# Substitutions in a minibinder against a gamma-butyrobetaine hydroxylase-like domain

An arginine on a target loop sets a positive charge beside a patch of strand valines. This site belongs to a gamma-butyrobetaine hydroxylase-like N-terminal domain-containing protein from Roseobacteraceae, and the sequence may cover just one domain. All structures and binding outcomes here are computer predictions, not measurements.

Target sequence: MIDCLSATPDCRALIVEWKDGATSQLPAAMLRREARDAYSTRARIDHGEIKVADGLTITNLVQVGAAGVNVHFSDGHDRAVYPFVYLRELSDQYGNQLTTAAPQQRAG

Starting 63-residue binder: MSKREMRRALRKFIRELRKYFPKKDVDYAEDIIDTMIDNPGFSEKDFYDLMKQQYEKLLAAQQ

Folding the sequences together gives this model.
């Protein structure tokens, strides 16, 4: 499903290279806000939202089997896990918000 | 394998790991696997491969 996972040089976004040739760029702040691990779920229950630090960066990417990635953030959060199916969903949602006017090779 | 069966197997696996590895490291492994179980498309093969992956990481960290 995914060929490669990496971070942008400034570590502020995750780059996903899909097997179908598409590429997605997902901001670290958005990923942190959308994290579905138990700690993030608890934070939403307790505080209504995930508070994201200004200038949040990705500090590590850890492969989770064949179907997911664990993303570590500069705020110290290391429990965020994103199944690749979920990354695709986030990519579609975020892409629609940013680049609805000029999709390029995405039509494939 | 159902998500309930996976979660039961995970609890048994974590209980055994906690006998030999630091609680913080085992809790991390549990959280990783637990999140993947709840998401669509996570297969039985993915589950066992992930358990093995986490076990190997724990062994490597122990020296």
């Amino acid at each position: 499903m995914i060929d490669c996972l990496s971070a942008t040089p400034d570590c502020r976004a995750l780059i996903v290279e899909w097997k179908d040739g598409a590429t997605s760029q997902l901001p670290a702040a958005m990923l942190r806000r959308e994290a579905r691990d138990a700690y993030s779920t608890r934070a939403r229950i307790d505080h209504g939202e995930i508070k994201v630090a200004d200038g949040l960066t990705i500090t590590n990417l850890v492969q989770v089997g064949a179907a997911g990635v664990n993303v570590h953030f500069s705020d110290g959060h290391d429990r965020a896990v994103y199944p690749f199916v979920y990354l695709r969903e986030l990519s579609d949602q975020y892409g629609n918000q940013l680049t609805t006017a000029a999709p390029q090779q995405r039509a494939g | 394998m159902s998500k309930r069966e996976m979660r039961r197997a995970l609890r048994k696996f974590i209980r055994e790991l906690r006998k030999y590895f630091p609680k913080k490291d085992v809790d991390y492994a549990e959280d990783i696997i637990d999140t993947m179980i709840d998401n669509p498309g996570f297969s039985e093969k993915d589950f066992y491969d992930l358990m093995k992956q986490q076990y190997e990481k724990l062994l490597a960290a122990q020296q």

The binder's second helix supplies most of the starting interface. Its Tyr28 and Asp31 meet the target's Arg79, while Ile32, Thr35 and Met36 cover the surface around the target's Val64 and Val81. Leu50 and Gln53 approach from the third helix.

Every substitution is in the binder. Each step is compared with the working design, the best so far, which changes only when a step is favored.

## Step 1: Trp28 and Leu57

Tryptophan in place of Tyr28, with leucine in place of Lys57, is strongly disfavored by the calculation. Tyr28 hydrogen-bonds to the target's Asn70 and His72 and rests against its Asp78 and Arg79, whereas Lys57 only grazes target Val62. The variant has no reliable pose. Tryptophan is larger and lacks the hydroxyl, a plausible but unisolated cause.

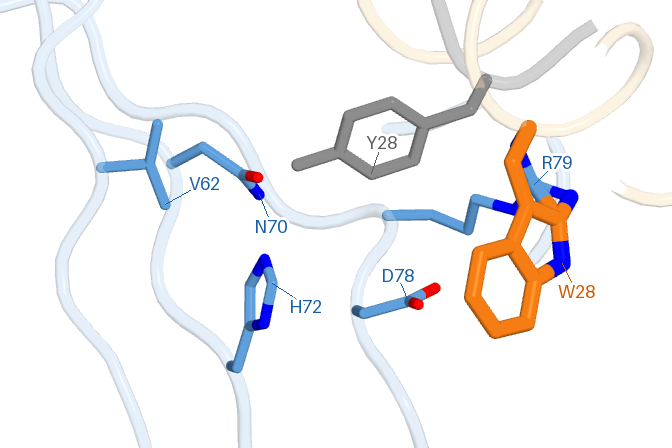
Tryptophan in place of Tyr28 near target Asn70, His72, Asp78 and Arg79, with the old side chain gray, the new one orange and target residues blue. Here and below, any dashes link polar atoms that lie close in one sampled model; the text counts only contacts that most of the models share.

## Step 2: Glu31 and Tyr57

The calculation disfavors glutamate in place of Asp31 together with tyrosine in place of Lys57. Asp31 forms a salt bridge with target Arg79. Glutamate keeps the charge but carries it farther out, so reach may matter. With no dependable pose, an effect of the new ring at position 57 remains equally possible.

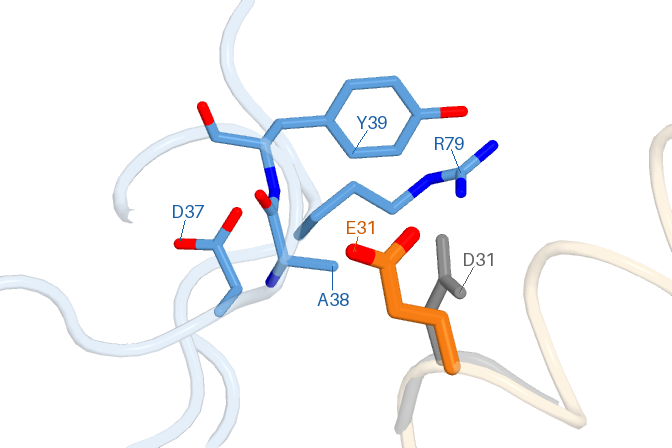
Glutamate in place of Asp31, laid onto the earlier design's pose, near target Asp37, Ala38 and Arg79.

## Step 3: Phe16, Thr28 and Glu35

Phenylalanine in place of Glu16, threonine in place of Tyr28 and glutamate in place of Thr35 are together strongly disfavored. Glu16, in the first helix, has no lasting target contact. The binder cannot be placed with confidence, but threonine is probably too short to replace the tyrosine, and glutamate brings charge where Thr35 lies against the target's nonpolar Val81.

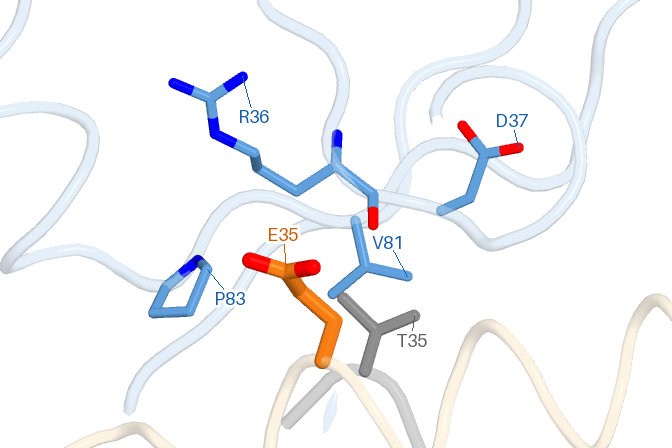
Glutamate in place of Thr35, near target Arg36, Asp37 and Val81.

## Step 4: Gln32, Leu35 and Tyr50

This step combines glutamine in place of Ile32, leucine in place of Thr35 and tyrosine in place of Leu50, and the calculation disfavors it. The pose shifts. Ile32 contacts the target's Val64, Asn70 and Val81; Gln32 keeps Val81 and hydrogen-bonds to the target's Arg79 backbone. Leu35 lies against target Arg36 and Asp37 instead of Val81, while Tyr50 stays on target Val64.

The binder's Asp31 gains contact with target Asp37 and Ala38 but loses its salt bridge, and Tyr28 loses target Asn70 and Asp78. The new contacts apparently fail to compensate.

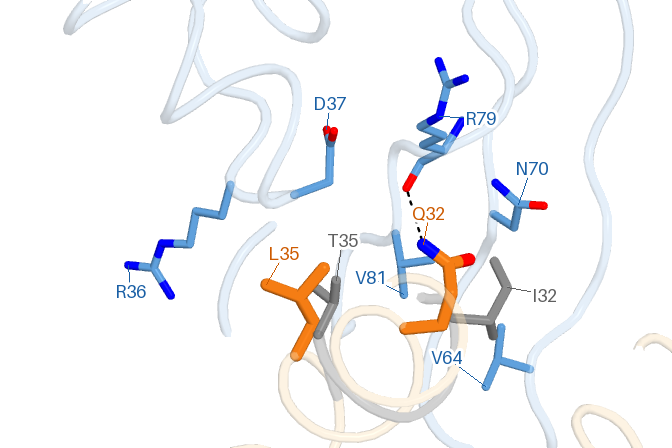
Glutamine in place of Ile32 and leucine in place of Thr35, near target Arg36, Asp37, Val64, Arg79 and Val81.

## Step 5: Glu24, Asp35 and Leu36

Glutamate in place of Lys24, aspartate in place of Thr35 and leucine in place of Met36 give a strongly disfavored variant. Lys24 only brushes target Arg79, but Met36 spreads across the target's Val64, Ala67, Gly68, Val81 and Pro83. No trustworthy pose emerges. Branched leucine may fit this surface less well than flexible methionine, and Asp35 again brings charge toward a valine.

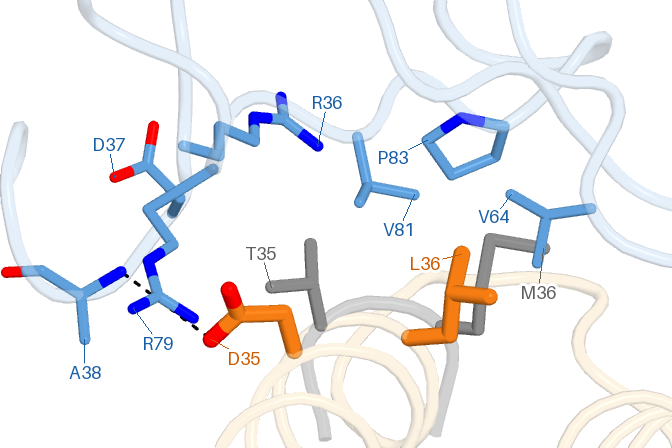
Leucine in place of Met36 and aspartate in place of Thr35, near target Val64, Val81 and Pro83.

## Step 6: Val32, Tyr50 and Lys53

The calculation strongly disfavors valine in place of Ile32, tyrosine in place of Leu50 and lysine in place of Gln53. The first two alter the packing around target Val64, one shrinking and one growing. The third removes the amide that hydrogen-bonds to the target's Gly65 backbone. Any could contribute, and the pose is too uncertain to say which.

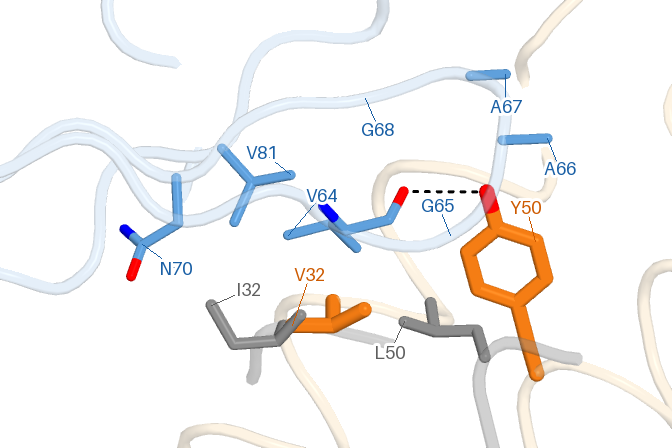
Tyrosine in place of Leu50 and valine in place of Ile32, near target Val64, Asn70 and Val81.

## Step 7: Ser31 and Gln39

Serine in place of Asp31, paired with glutamine in place of Asn39, is disfavored. Serine has no charge to offer target Arg79, and glutamine lengthens a loop residue that rests on target Pro83. Losing the salt bridge is a reasonable explanation, though the variant has no credible pose to confirm it.

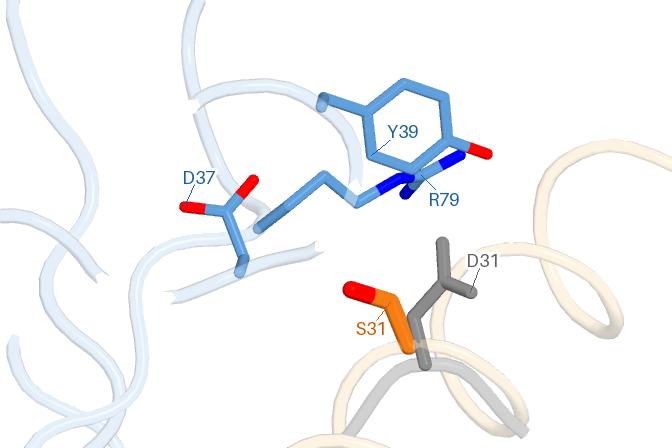
Serine in place of Asp31, near target Asp37, Tyr39 and Arg79.

## Step 8: Met50 and Met53

With methionine in place of both Leu50 and Gln53, the design is strongly disfavored by the calculation. Its placement is unresolved. Methionine could in principle cover target Val64 as Leu50 does, but it cannot reproduce the hydrogen bonding of the Gln53 amide to the target backbone.

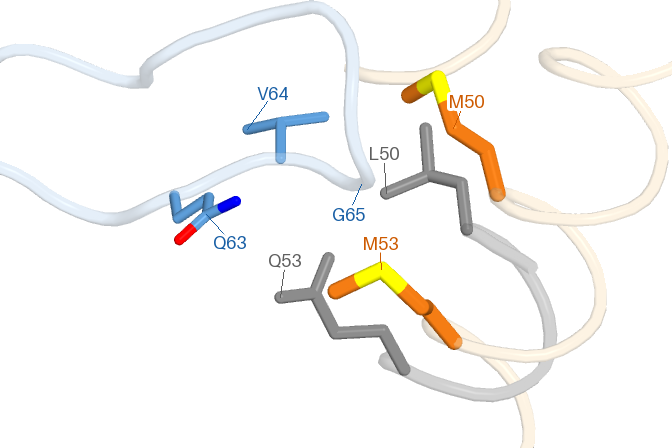
Methionine in place of both Gln53 and Leu50, near target Gln63, Val64 and Gly65.

## Step 9: Thr28 and Gln61

Threonine in place of Tyr28 and glutamine in place of Ala61 are disfavored as a pair. No firm pose results. Ala61 has no persistent target contact, so the likelier cause is the loss of the ring that carries a hydroxyl out to target Asn70 and His72.

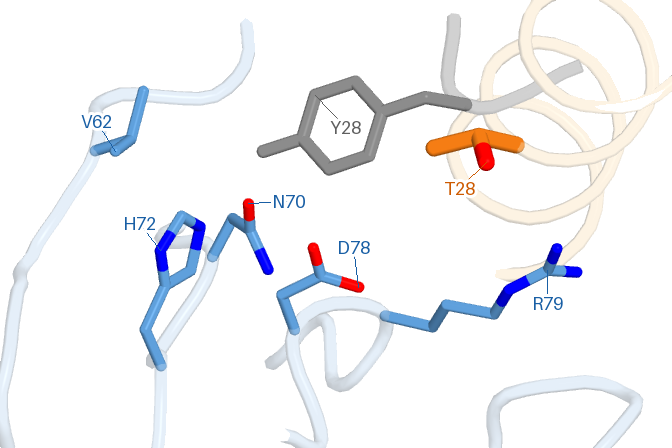
Threonine in place of Tyr28, near target Asn70, His72, Asp78 and Arg79.

## Step 10: Glu28 and Tyr31

The calculation strongly disfavors glutamate in place of Tyr28 combined with tyrosine in place of Asp31. The acid and the ring effectively trade places around target Arg79, and the binder's position becomes uncertain. This suggests that their arrangement matters; an acid at position 28 may also be repelled by target Asp78.

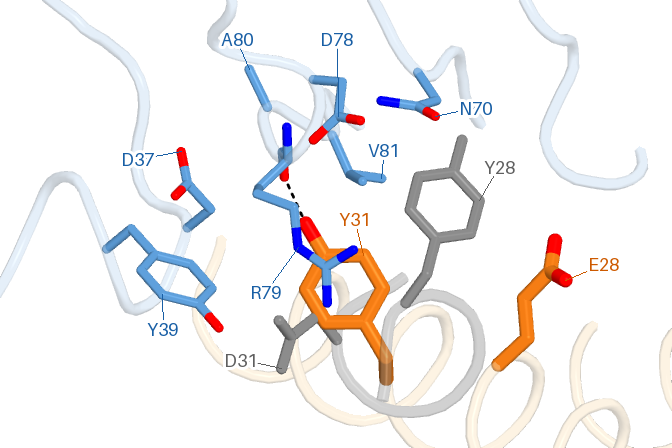
Tyrosine in place of Asp31 and glutamate in place of Tyr28, near target Asn70, Asp78 and Arg79.

## Step 11: Trp36 and Gly50

Tryptophan in place of Met36, along with glycine in place of Leu50, is disfavored. Both original residues touch target Val64, and the variant has no reliable pose. A rigid indole may crowd the surface that methionine follows, while glycine removes a packing side chain and tends to destabilize helices.

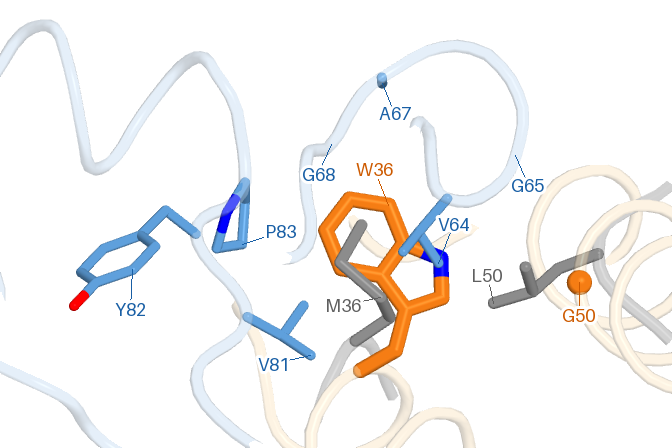
Tryptophan in place of Met36 and glycine in place of Leu50, near target Val64, Val81 and Pro83.

## Step 12: Leu31 and Phe53

Leucine in place of Asp31 and phenylalanine in place of Gln53 yield a design that the calculation strongly disfavors. Neither new side chain can supply the earlier polar contact, to target Arg79 or the Gly65 backbone respectively. Hydrophobic bulk seems a poor replacement here, although no convincing pose is available.

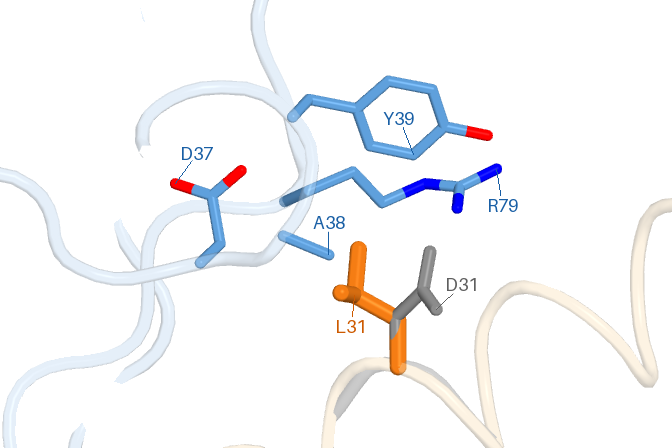
Leucine in place of Asp31, laid onto the earlier design's pose, near target Asp37, Ala38 and Arg79.

## Step 13: Met24, Ala36 and Asn46

Methionine in place of Lys24, alanine in place of Met36 and asparagine in place of Asp46 are strongly disfavored in combination. The binding position is undetermined. Lys24 and Asp46 make little or no target contact, so suspicion falls on alanine, which is too small to cover the patch beneath Met36.

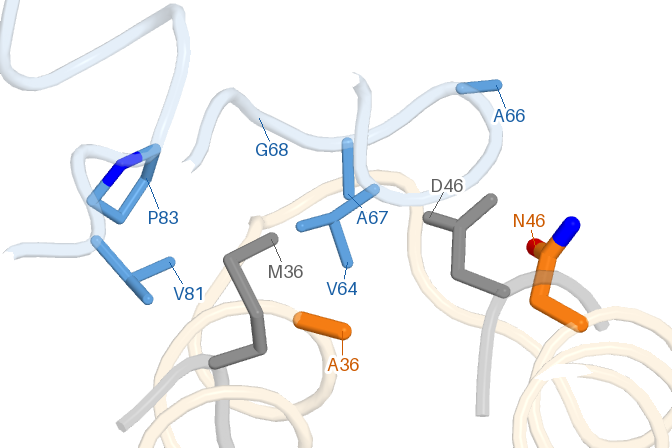
Alanine in place of Met36 and asparagine in place of Asp46, near target Val64, Ala67, Val81 and Pro83.

## Step 14: Met35 and Arg53

The calculation strongly disfavors methionine in place of Thr35 with arginine in place of Gln53. Both lengthen side chains that already reach the target, at Val81 and the Gly65 backbone. Crowding is possible, but without a dependable pose the contacts offer no explanation.

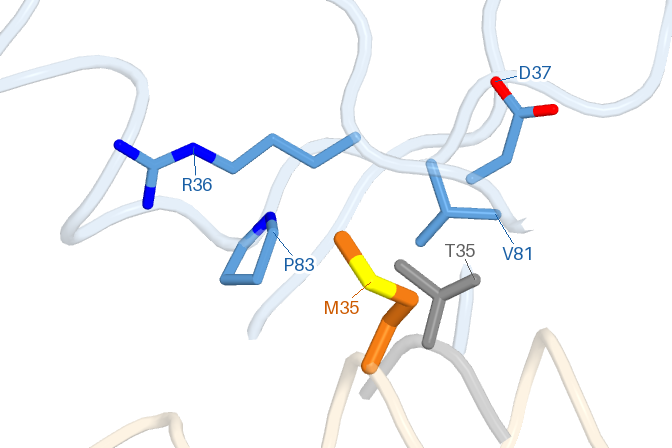
Methionine in place of Thr35, near target Arg36, Asp37 and Val81.

## Step 15: Glu34, Glu46 and Val50

Glutamate in place of both Asp34 and Asp46, with valine in place of Leu50, is strongly favored by the calculation. Position 34 still makes no lasting contact, Glu46 just reaches target Ala67, and Val50 keeps the packing on target Val64. The binder's Thr35 gains target Arg36, and Gln53 gains target Val64.

The smaller valine may let the helices settle closer, and glutamate generally suits helices better than aspartate. Neither effect is isolated. All three substitutions enter the working design.

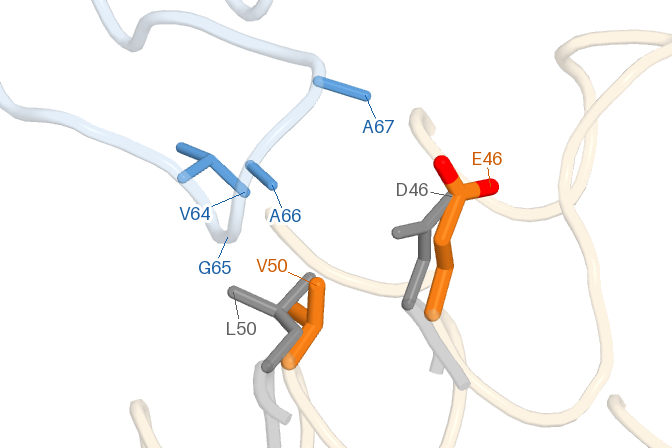
Valine in place of Leu50 and glutamate in place of Asp46, near target Val64, Gly65 and Ala67.

## Step 16: Gly39 and Gln46

The calculation favors glycine in place of Asn39 together with glutamine in place of Glu46. Gly39 gives up most of the contact with target Pro83, while Gln46 now packs against target Ala67. A neutral amide may sit more easily on that nonpolar residue, and glycine may ease the turn after the second helix.

The binder's Tyr28 gains a hydrogen bond to the target's Asp78 backbone. Ile32 loses target Asn70, and Asp31 comes against target Asp37 despite their like charges. Both substitutions are carried forward.

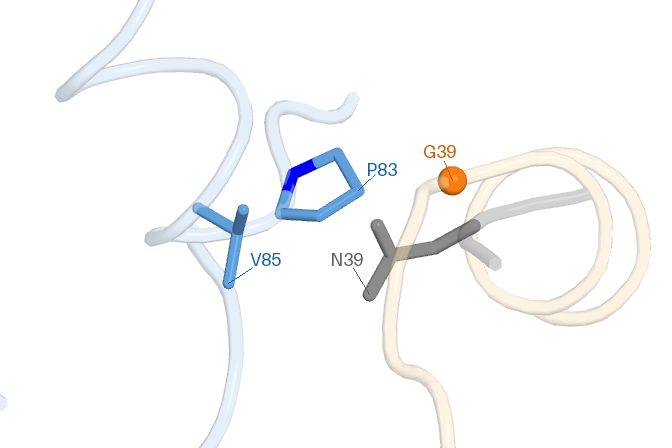
Glycine in place of Asn39, near target Pro83 and Val85.

## Step 17: Leu32 and Arg40

Leucine in place of Ile32 and arginine in place of Pro40 are favored as a pair. Leu32 keeps the contacts with target Val64 and Val81. Where Pro40 rests on target Val85, Arg40 instead forms a salt bridge with target Glu89, and the binder's Phe42 gains target Ala67. The charge pair is an attractive explanation, although leucine may also contribute. Both join the working design.

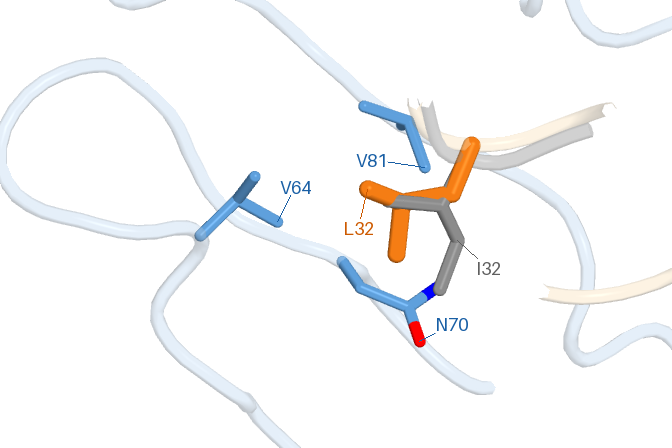
Leucine in place of Ile32, near target Val64, Asn70 and Val81.

## Step 18: Ala35, Asn39 and Leu50

Alanine in place of Thr35, asparagine in place of Gly39 and leucine in place of Val50 are strongly disfavored by the calculation. Ala35 keeps target Val81 but loses target Arg36. The other two restore starting residues, with Asn39 against target Pro83 and Leu50 on target Val64.

The binder's Asp31 and Leu32 gain packing on target Arg79 and Asn70, respectively. However, Tyr28 and Asp31 lose their hydrogen bonds to the target backbone at Asp78 and Ala38. These losses seem to outweigh both the added packing and the relief of repulsion from target Asp37.

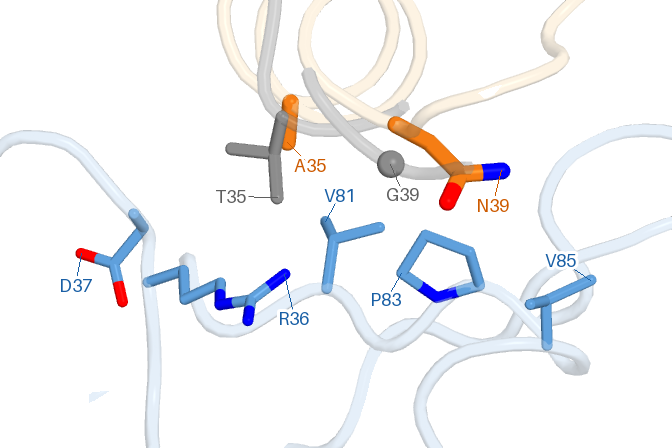
Alanine in place of Thr35 and asparagine in place of Gly39, near target Arg36, Val81 and Pro83.

## Step 19: Ser31 and Ala53

The calculation strongly disfavors serine in place of Asp31 with alanine in place of Gln53. Ser31 only skims target Arg79, losing the salt bridge and the hydrogen bond to the target's Ala38 backbone. Ala53 scarcely reaches target Gly65, whereas Gln53 bonds to the target backbone at Gln63 and Gly65 and packs on Val64.

The binder's Tyr28, Leu32 and Phe42 also lose contacts, although Leu32 gains target Asn70 and Thr35 gains target Asp37. Removing both polar anchors appears to loosen the wider interface.

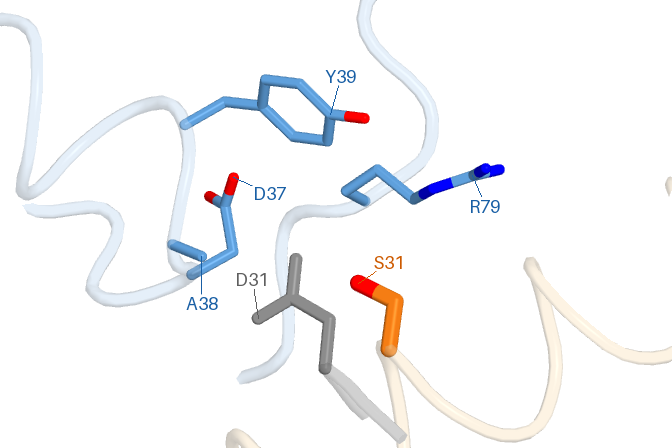
Serine in place of Asp31, near target Asp37, Ala38 and Arg79.

## The resulting design

The best design comes from step 17 and carries Leu32, Glu34, Gly39, Arg40, Gln46 and Val50. The calculation strongly favors it over the start and models its interface with confidence.

Final sequence: MSKREMRRALRKFIRELRKYFPKKDVDYAEDLIETMIDGRGFSEKQFYDVMKQQYEKLLAAQQ

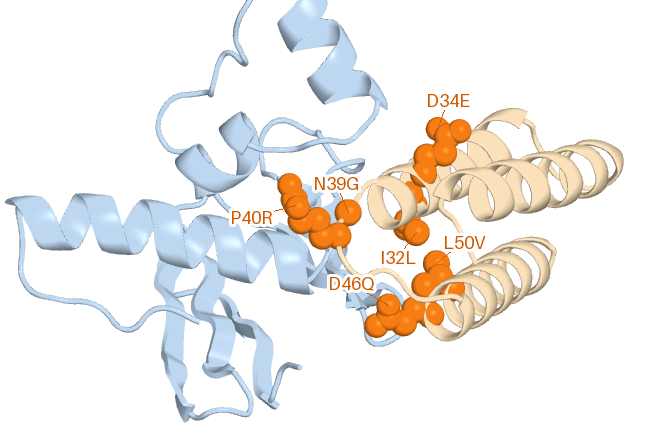
The final complex, with the target pale blue, the binder pale orange and side chains that differ from the start as orange spheres.

## What the predictions favor at this site

At the center, the predictions favor moderately sized nonpolar side chains over the target's Val64 and Val81: leucine at binder position 32, flexible methionine at 36 and compact valine at 50. Thr35 borders this patch, touching target Arg36 and Val81.

Around it, they favor well-placed polar groups. The binder's Tyr28 reaches target Asn70, His72 and the Asp78 backbone, Asp31 pairs with target Arg79, and Gln53 bonds to the target's Gln63 and Gly65 backbone. At the edge, the favored design has Gly39 in the binder's loop, Arg40 opposite target Glu89, and Phe42 and neutral Gln46 against target Ala67.

The predictions argue against replacing Tyr28, Asp31, Thr35, Met36 or Gln53, against acids facing target Val81, and against tyrosine or glycine at binder position 50. Every step changes several residues, so these preferences are inferred from combinations and remain untested by experiment.